The target was a Phage-Barnase-EndoU-ColicinE5/D-RelE like nuclease 3 domain-containing protein from the Microgenomates group.

Target sequence: MHLLKGAAKDFFKKNKYVYSPTFRKEKIFLNSKGINHLFYKGSRSGRNLKEVQTRIKLLPRAITLLKLMPIAQEEDFYIQDKVKYKFWAFEGVVKGKKIKVIVRQIGNGNKHFWSVIPSWRKNRFGIVNSRKKLSKT

Starting nanobody, numbered sequentially along the chain: QVQLVESGGGLVQPGRSLRLSCAASGYPIRFFESAWYRQAPGKQRELVASIGIDGSTNYADSVKGRFTISRDNGKNTVYLQMNSLKPEDTAVYYCNVDDPKYWGQGTQVTVSS

Computed backbone of the complex, before any changes:
């Protein structure tokens, strides 16, 4: 796990932000919030090693998706203690893999990378990795 | 503003089933991972099941094959179907979403002959 944390930090150091046409080429930051969420679920449960490896391998694809997408497919928010937490979901195929990327903004702060998730269709052997219903719900 | 309300707990005999619900308000669960945790008296809270944004699931070894986590994004609700209940499943069950500030109040499940 320590080697994977080092790899993620090195990637974020080399790619501190990306410009997105969705946000009129505003910066989307790759910062410590995004790094921490690669390794931990919101309930403080650690992700397993294979899950973390998969997400780290998807980071270059996530940057590509954010650079290219002119609009987010979904957005939503919640409010806690008078602070708005806003989220945008981007979904697409990059280098033959369907992925989903989540961007977050806290209040009026900078937008940042929040999550990258593989988004595979379920095959006949039960691999569950698809989110077709995101566009319907 | 964010509220999670668990329901569906109760007293049941071993081998019976219960279905737990966690209704979320002010929080769009489709953007986050959701989970069920449980805590027995004198023990630490433990992960029971989780469901990711993509619908992928994960289970504690002690409940695999007996429990099923699911989600209805339209109703903004997470479920835990608990089959073949054992006395060892006796605990307060809590739902949680992908932010540790948001726990429900819990629902008691008691499995006793």
């Amino acid at each position: 796990m320590h080697l994977l944390k080092g790899a993620a930090k090195d990637f974020f150091k080399k790619n501190k932000y990306v410009y997105s046409p969705t946000f009129r080429k505003e910066k989307i930051f790759l910062n410590s919030k995004g790094i921490n969420h690669l390794f931990y679920k919101g309930s403080r449960s650690g992700r397993n090693l294979k899950e973390v490896q998969t997400r780290i391998k998807l980071l270059p694809r996530a940057i590509t998706l954010l650079k290219l997408m002119p609009i987010a497919q979904e957005e939503d928010f919640y409010i806690q203690d008078k602070v708005k937490y806003k989220f945008w979901a981007f979904e697409g195929v990059v280098k033959g893999k369907k992925i989903k990327v989540i961007v977050r903004q806290i209040g009026n702060g900078n937008k940042h990378f929040w999550s990258v998730i593989p988004s595979w269709r379920k095959n006949r052997f039960g691999i569950v990795n698809s989110r077709k219903k995101l566009s319907k719900t | 503003q964010v509220q999670l309300v668990e329901s569906g707990g109760g007293l049941v005999q071993p081998g019976r089933s219960l279905r737990l619900s966690c209704a979320a308000s002010g929080y769009p669960i489709r953007f986050f991972e959701s989970a069920w945790y449980r805590q027995a008296p004198g023990k630490q809270r433990e992960l029971v099941a989780s469901i990711g944004i993509d619908g992928s699931t994960n289970y504690a070894d002690s409940v695999k094959g007996r429990f099923t986590i699911s989600r209805d994004n339209g109703k903004n609700t997470v479920y835990l179907q608990m089959n073949s209940l054992k006395p060892e499943d006796t605990a307060v069950y809590y739902c949680n979403v992908d932010d540790p500030k948001y726990w429900g109040q819990g629902t008691q499940v008691t499995v006793s002959s």

All structures and binding effects here were predicted by a model, and experiments might show otherwise.

The first variant put serine in place of the binder's Asp99, a CDR3 residue that hydrogen-bonded to the target's Tyr78. Predicted affinity was essentially unchanged, and the starting design remained the incumbent, the best design so far. Serine only grazed the target's Gly42 and Ser43, while the binder's Phe31 gained a contact with Trp88. The bond to Tyr78 seemed dispensable in this setting.

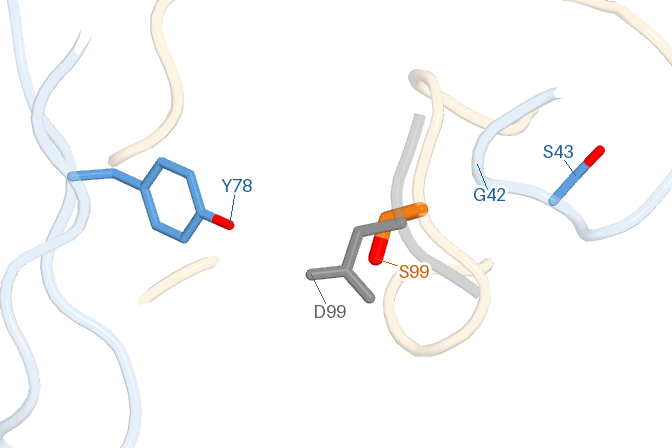
Serine (orange) in place of Asp99 (gray), with the target's Gly42, Ser43 and Tyr78 in blue. Here and below, any dashes link polar atoms that lie close in one sampled model; the description keeps to bonds found in a majority of the models.

The next variant combined asparagine in place of Gly26 and tyrosine in place of Phe32, both in CDR1, with arginine in place of Tyr102 in CDR3. Gly26 had brushed the target's Tyr78, Phe32 had packed against Tyr78 and Phe87, and Tyr102 had lain against Tyr78 and Gln80, hydrogen-bonding to the latter. Predicted affinity increased, and all three substitutions were kept. Tyr32 extended its packing to Trp114, both it and Arg102 hydrogen-bonded to Tyr78, and Asn26 stayed peripheral. The binder's Asp54 also formed a salt bridge with the target's Arg55. Fuller engagement of the aromatic patch may have helped, though no single substitution could be credited.

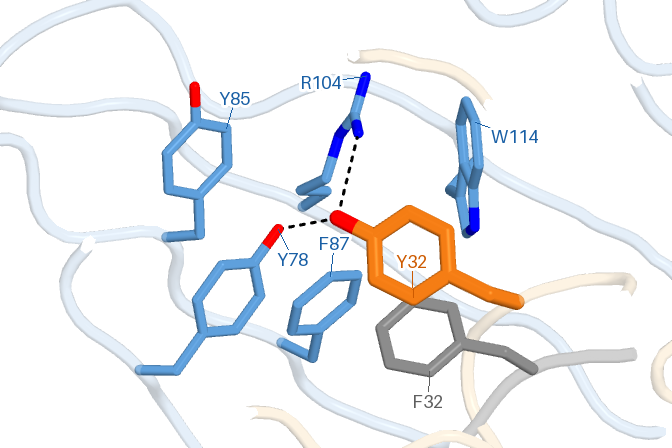
Tyrosine in place of Phe32, with the target's Tyr78, Phe87 and Trp114.

Methionine in place of Pro28 was then paired with asparagine in place of Asp54. The proline, in CDR1, rested on the target's Asp76 and Tyr78; the aspartate, in CDR2, paired with Arg55 and touched Ile117. This variant ranked far worse and was discarded, with no reliable binding mode predicted. Neutralizing the aspartate would remove a salt bridge, and replacing proline could loosen the loop; either might have been responsible.

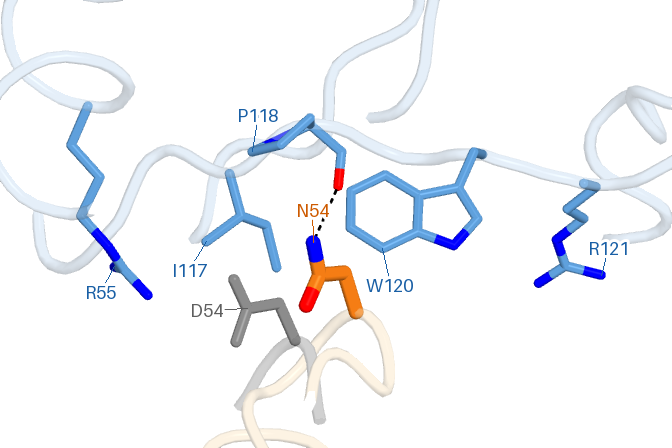
Asparagine in place of Asp54, with the target's Arg55, Ile117 and Pro118.

Another variant carried glycine in place of Asn26, leucine in place of Tyr32 and serine in place of Pro100. Asn26 had scarcely reached the target's Tyr78, Tyr32 had engaged Tyr78, Phe87 and Trp114, and Pro100 in CDR3 had leaned on Tyr85. It ranked better and became the incumbent. The binder shifted on the target: Leu32 packed against Tyr78 and Phe87, Gly26 remained at the margin, and both Ser100 and the binder's Tyr27 hydrogen-bonded to Gln80. Position 32 evidently did not require an aromatic ring, and the new bonds to Gln80 may have outweighed the contacts given up.

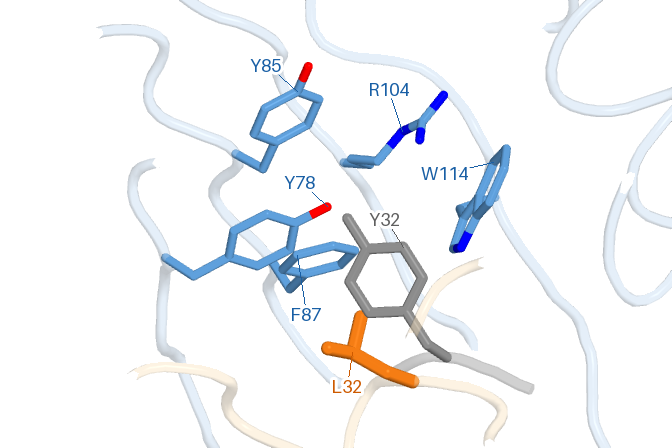
Leucine in place of Tyr32, with the target's Tyr78, Phe87 and Trp114.

Asparagine in place of Ile53 was tested together with serine in place of Asp99. Ile53, in CDR2, packed against the target's Ile117. Asp99 by now lay against Gly42 and Ser43, hydrogen-bonding to Ser43 and forming a salt bridge with Arg44. Predicted affinity decreased sharply, and the incumbent stood. The variant could not be placed on the target with confidence. Serine at 99 had been harmless earlier, but the aspartate now had a charged partner to lose. That was a plausible cause, although the change at 53 could not be excluded.

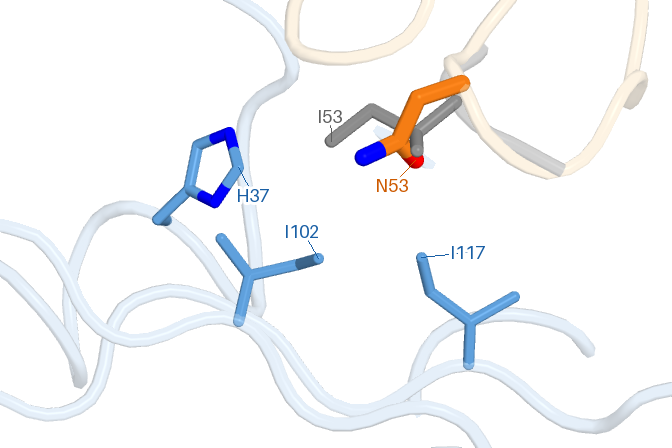
Asparagine in place of Ile53, overlaid on the earlier design's pose, with the target's His37, Ile102 and Ile117.

A single substitution followed, tyrosine in place of Gly52, a CDR2 residue in faint contact with the target's Lys41. The variant ranked worse and was dropped. Tyrosine packed against Lys41 and hydrogen-bonded to it, so the new contacts did not explain the decline. The loop may have needed the small size or backbone freedom of glycine.

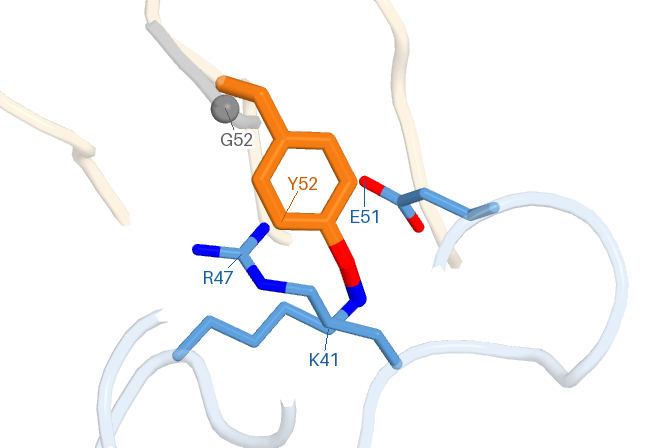
Tyrosine in place of Gly52, with the target's Lys41, Arg47 and Glu51.

Next came proline in place of Ser34, a CDR1 residue with no consistent contact with the target. Predicted affinity increased, and Pro34 was carried forward. Proline made no lasting contact either, but the binder's Asn58 gained a hydrogen bond to the target's Lys41, while Asp99 exchanged its bonds to Ser43 for a salt bridge with Arg104. The benefit was presumably indirect: proline restricts the backbone and may have held neighbouring residues in a favorable arrangement.

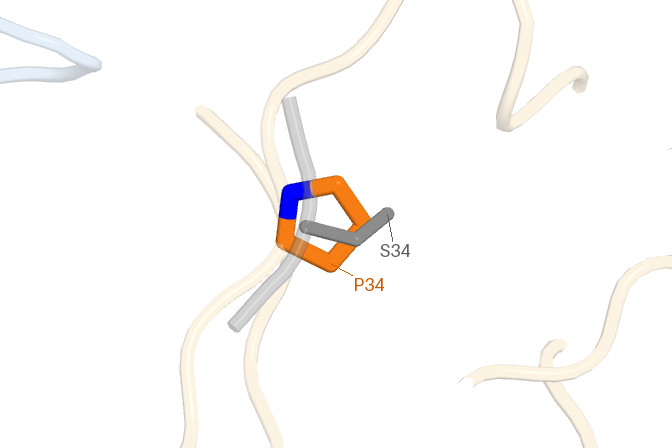
Proline in place of Ser34, with no target residue near enough to be drawn.

In CDR2, asparagine in place of Ile53 was now combined with aspartate in place of Ser56. The isoleucine packed against the target's Ile102 and Ile117, and the serine hydrogen-bonded to Glu51. The pair ranked better and joined the incumbent. Asn53 kept the contact with Ile117 and hydrogen-bonded to Arg55 and Ser115. Asp56 formed a salt bridge with Lys41 while lying against Glu51, and Asp99 lost Arg104 but gained a backbone bond to Gly42. An added acid probably suited this largely basic surface, though the two effects were not separated. Asparagine at 53 was clearly acceptable here, which cast more suspicion on Ser99 in the earlier pairing.

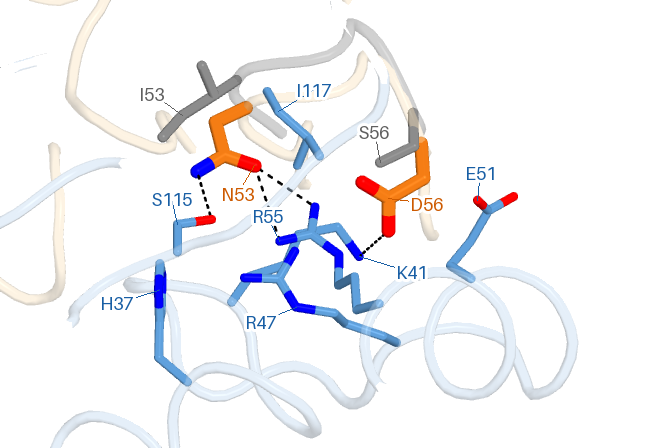
Asparagine in place of Ile53 and aspartate in place of Ser56, with the target's Lys41, Glu51, Arg55, Ser115 and Ile117.

The following variant had glycine in place of Arg30, arginine in place of Phe31 and tyrosine in place of Asp54. In CDR1, Arg30 formed salt bridges with the target's Glu74 and Asp76, and Phe31 covered Glu74 through Asp76 as well as Phe87, Ala89 and Ile102. Asp54 paired with Arg55. The result ranked far worse, yielded no dependable complex and was set aside. Removing charge pairs on both loops while putting a charge into a partly nonpolar site offered several possible causes.

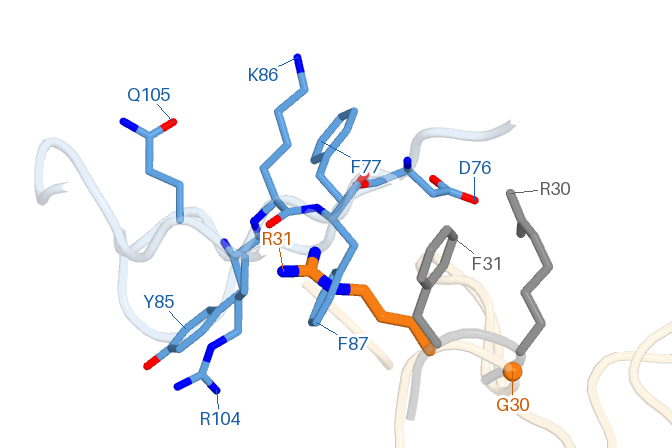
Arginine in place of Phe31 and glycine in place of Arg30, overlaid on the earlier design's pose, with the target's Asp76, Phe77 and Phe87.

Serine in place of Arg30 was tried with phenylalanine in place of Leu32 and tyrosine in place of Arg102. Arg30 bridged the target's Glu74 and Asp76, Leu32 sat on Tyr78 and Phe87, and Arg102 now lay along Gln80 and paired with Asp81. Predicted affinity fell steeply, and none was kept. The binding mode became uncertain. Phe32 and Tyr102 had both been present in the starting design, which pointed toward the loss of Arg30, but they might have suited the shifted pose less well.

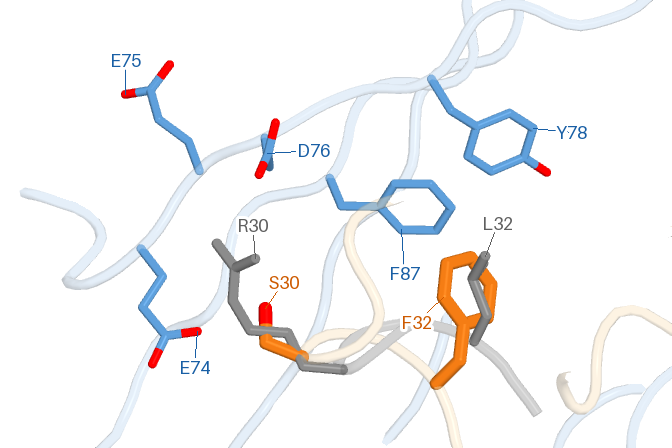
Serine in place of Arg30 and phenylalanine in place of Leu32, with the target's Glu74, Asp76, Tyr78 and Phe87.

Valine in place of Pro28 altered a residue that packed against the target's Asp76, Phe77 and Tyr78. The variant ranked about level with the incumbent, which was retained. Valine touched Asp76, Phe77 and Phe87, while the binder's Phe31 lost contact with Glu74 and Glu75. A compact nonpolar side chain seemed sufficient here, even without the ring of proline.

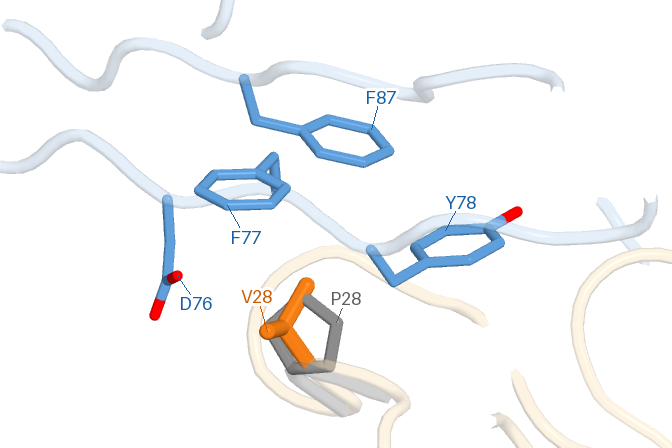
Valine in place of Pro28, with the target's Asp76, Phe77, Tyr78 and Phe87.

Tryptophan in place of Arg30 was then coupled with glycine in place of Ser50. The arginine paired with the target's Glu74 and Asp76, and the serine, in CDR2, hydrogen-bonded to Ser45. Predicted affinity decreased greatly, leaving the incumbent in place. No convincing pose emerged. Every variant lacking Arg30 had now fared badly, consistent with a need for positive charge beside these acids, although each had carried other substitutions too.

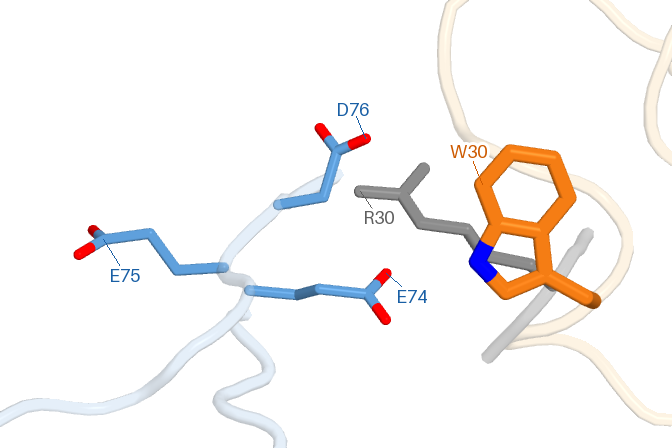
Tryptophan in place of Arg30, overlaid on the earlier design's pose, with the target's Glu74, Glu75 and Asp76.

A further variant introduced methionine in place of Gly26, tryptophan in place of Pro28 and tyrosine in place of Asn53. Gly26 skimmed the target's Phe77 and Tyr78, Pro28 rested on Asp76 through Tyr78, and Asn53 engaged Arg55, Ser115 and Ile117. It ranked far worse and was not adopted. The model found no trustworthy placement. All three side chains had grown, so crowding was a reasonable explanation. At 28, that would fit the tolerance of valine and the poor showing of the methionine variant.

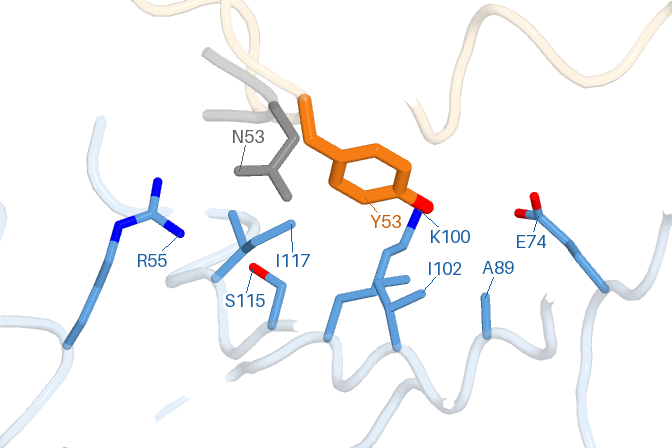
Tyrosine in place of Asn53, with the target's Arg55, Ile102, Ser115 and Ile117.

Isoleucine in place of Leu32 came next, along with isoleucine in place of Asn53 and tyrosine in place of Arg102. Leu32 packed against the target's Tyr78 and Phe87, Asn53 hydrogen-bonded to Arg55 and Ser115, and Arg102 paired with Asp81. Predicted affinity dropped by a wide margin, and the incumbent held. In a shifted pose, Ile32 had left Tyr78 and Phe87 and only grazed Trp114. Ile53 packed against Ile102 and Ile117, and Tyr102 touched Gln80 without the salt bridge. Since Ile53 and Tyr102 had served in earlier designs, the branch near the backbone of Ile32 was a suspect, as was losing the pairing with Asp81.

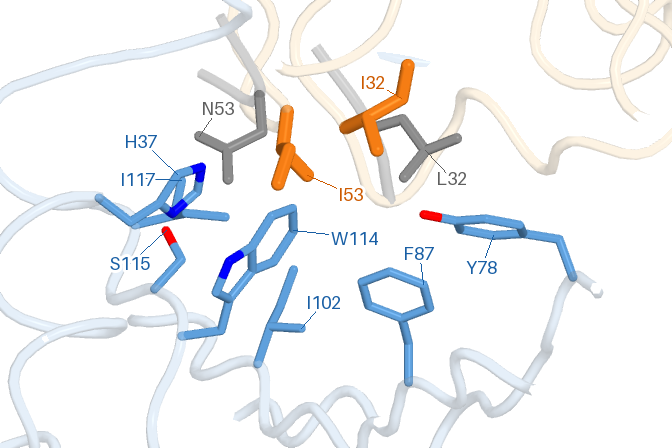
Isoleucine in place of both Asn53 and Leu32, with the target's Tyr78, Phe87, Ile102, Trp114 and Ile117.

Within CDR2, a variant combined arginine in place of Asp54, glutamate in place of Asp56 and tryptophan in place of Asn58. Asp54 paired with the target's Arg55 despite the nearby negative charge of Glu51, Asp56 paired with Lys41, and Asn58 hydrogen-bonded to Lys41 and Asn48. This combination ranked much worse and was abandoned, with no well-defined complex predicted. Arginine facing Arg55 could be repulsive, and the larger residues at 56 and 58 might have disturbed the bonds around Lys41.

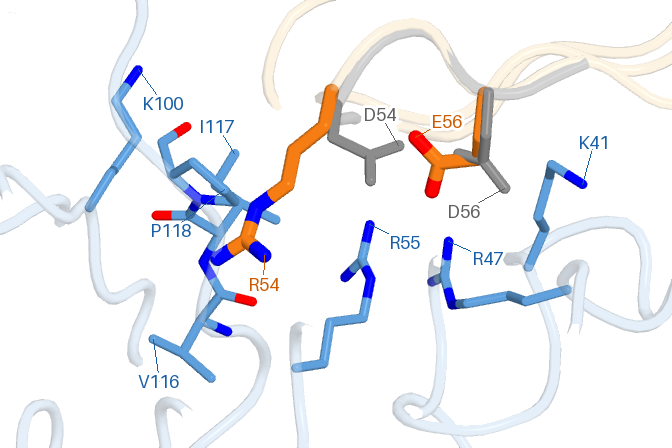
Arginine in place of Asp54 and glutamate in place of Asp56, overlaid on the earlier design's pose, with the target's Lys41, Arg47 and Arg55.

Leucine in place of Asn53 changed the residue that hydrogen-bonded to the target's Arg55 and Ser115 and touched Ile117. Predicted affinity stayed about the same, so asparagine remained. Leucine packed against Ile102, and the binder's Asp56 gained a salt bridge with Arg55. The hydrogen bonds of Asn53 thus appeared replaceable, perhaps because these new contacts compensated.

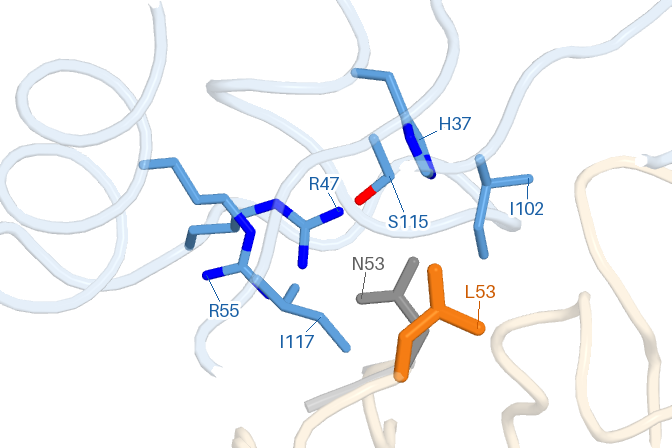
Leucine in place of Asn53, with the target's Arg55, Ile102, Ser115 and Ile117.

The best design overall ranked far better than the start and had a confidently predicted interface. It differed by Leu32, Pro34, Asn53, Asp56, Ser100 and Arg102.

Final sequence: QVQLVESGGGLVQPGRSLRLSCAASGYPIRFLEPAWYRQAPGKQRELVASIGNDGDTNYADSVKGRFTISRDNGKNTVYLQMNSLKPEDTAVYYCNVDDSKRWGQGTQVTVSS

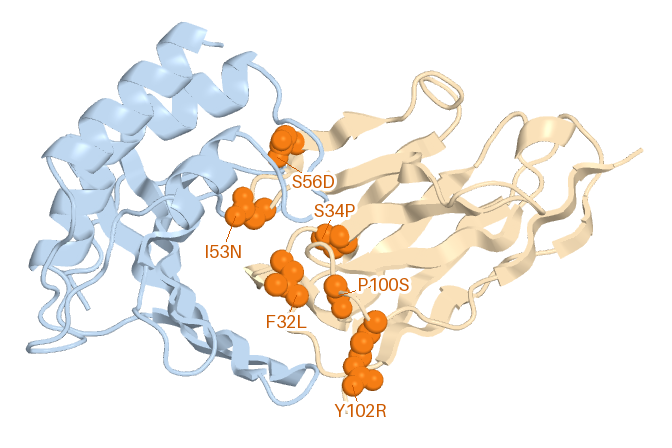
The final complex, with the target in pale blue, the binder in pale orange and the side chains that differ from the start as orange spheres.

Against this target, the predictions favored a nonpolar CDR1 core flanked by matched charges. The binder's Phe31 and Leu32, with a compact proline or valine at 28, covered the surface around the target's Tyr78 and Phe87. Arg30 met the target's Glu74 and Asp76, Arg102 met Asp81, and Tyr27 and Ser100 hydrogen-bonded to Gln80. Toward the basic side, the favored design presented acids: Glu33 to the target's Arg47, Asp54 to Arg55, Asp56 to Lys41 and Asp99 to Arg44, with Asn58 also bonding to Lys41. Proline was preferred to serine at binder position 34 despite lying off the interface, and 53 accepted either asparagine or leucine.

The predictions disfavored tyrosine at binder position 52. On weaker evidence, since these substitutions were only tested in combination, they also argued against replacing Arg30, Phe31 or Asp54, removing Asp99 or Arg102 once their salt bridges had formed, isoleucine at 32, and bulky residues at 28, 53 or 58.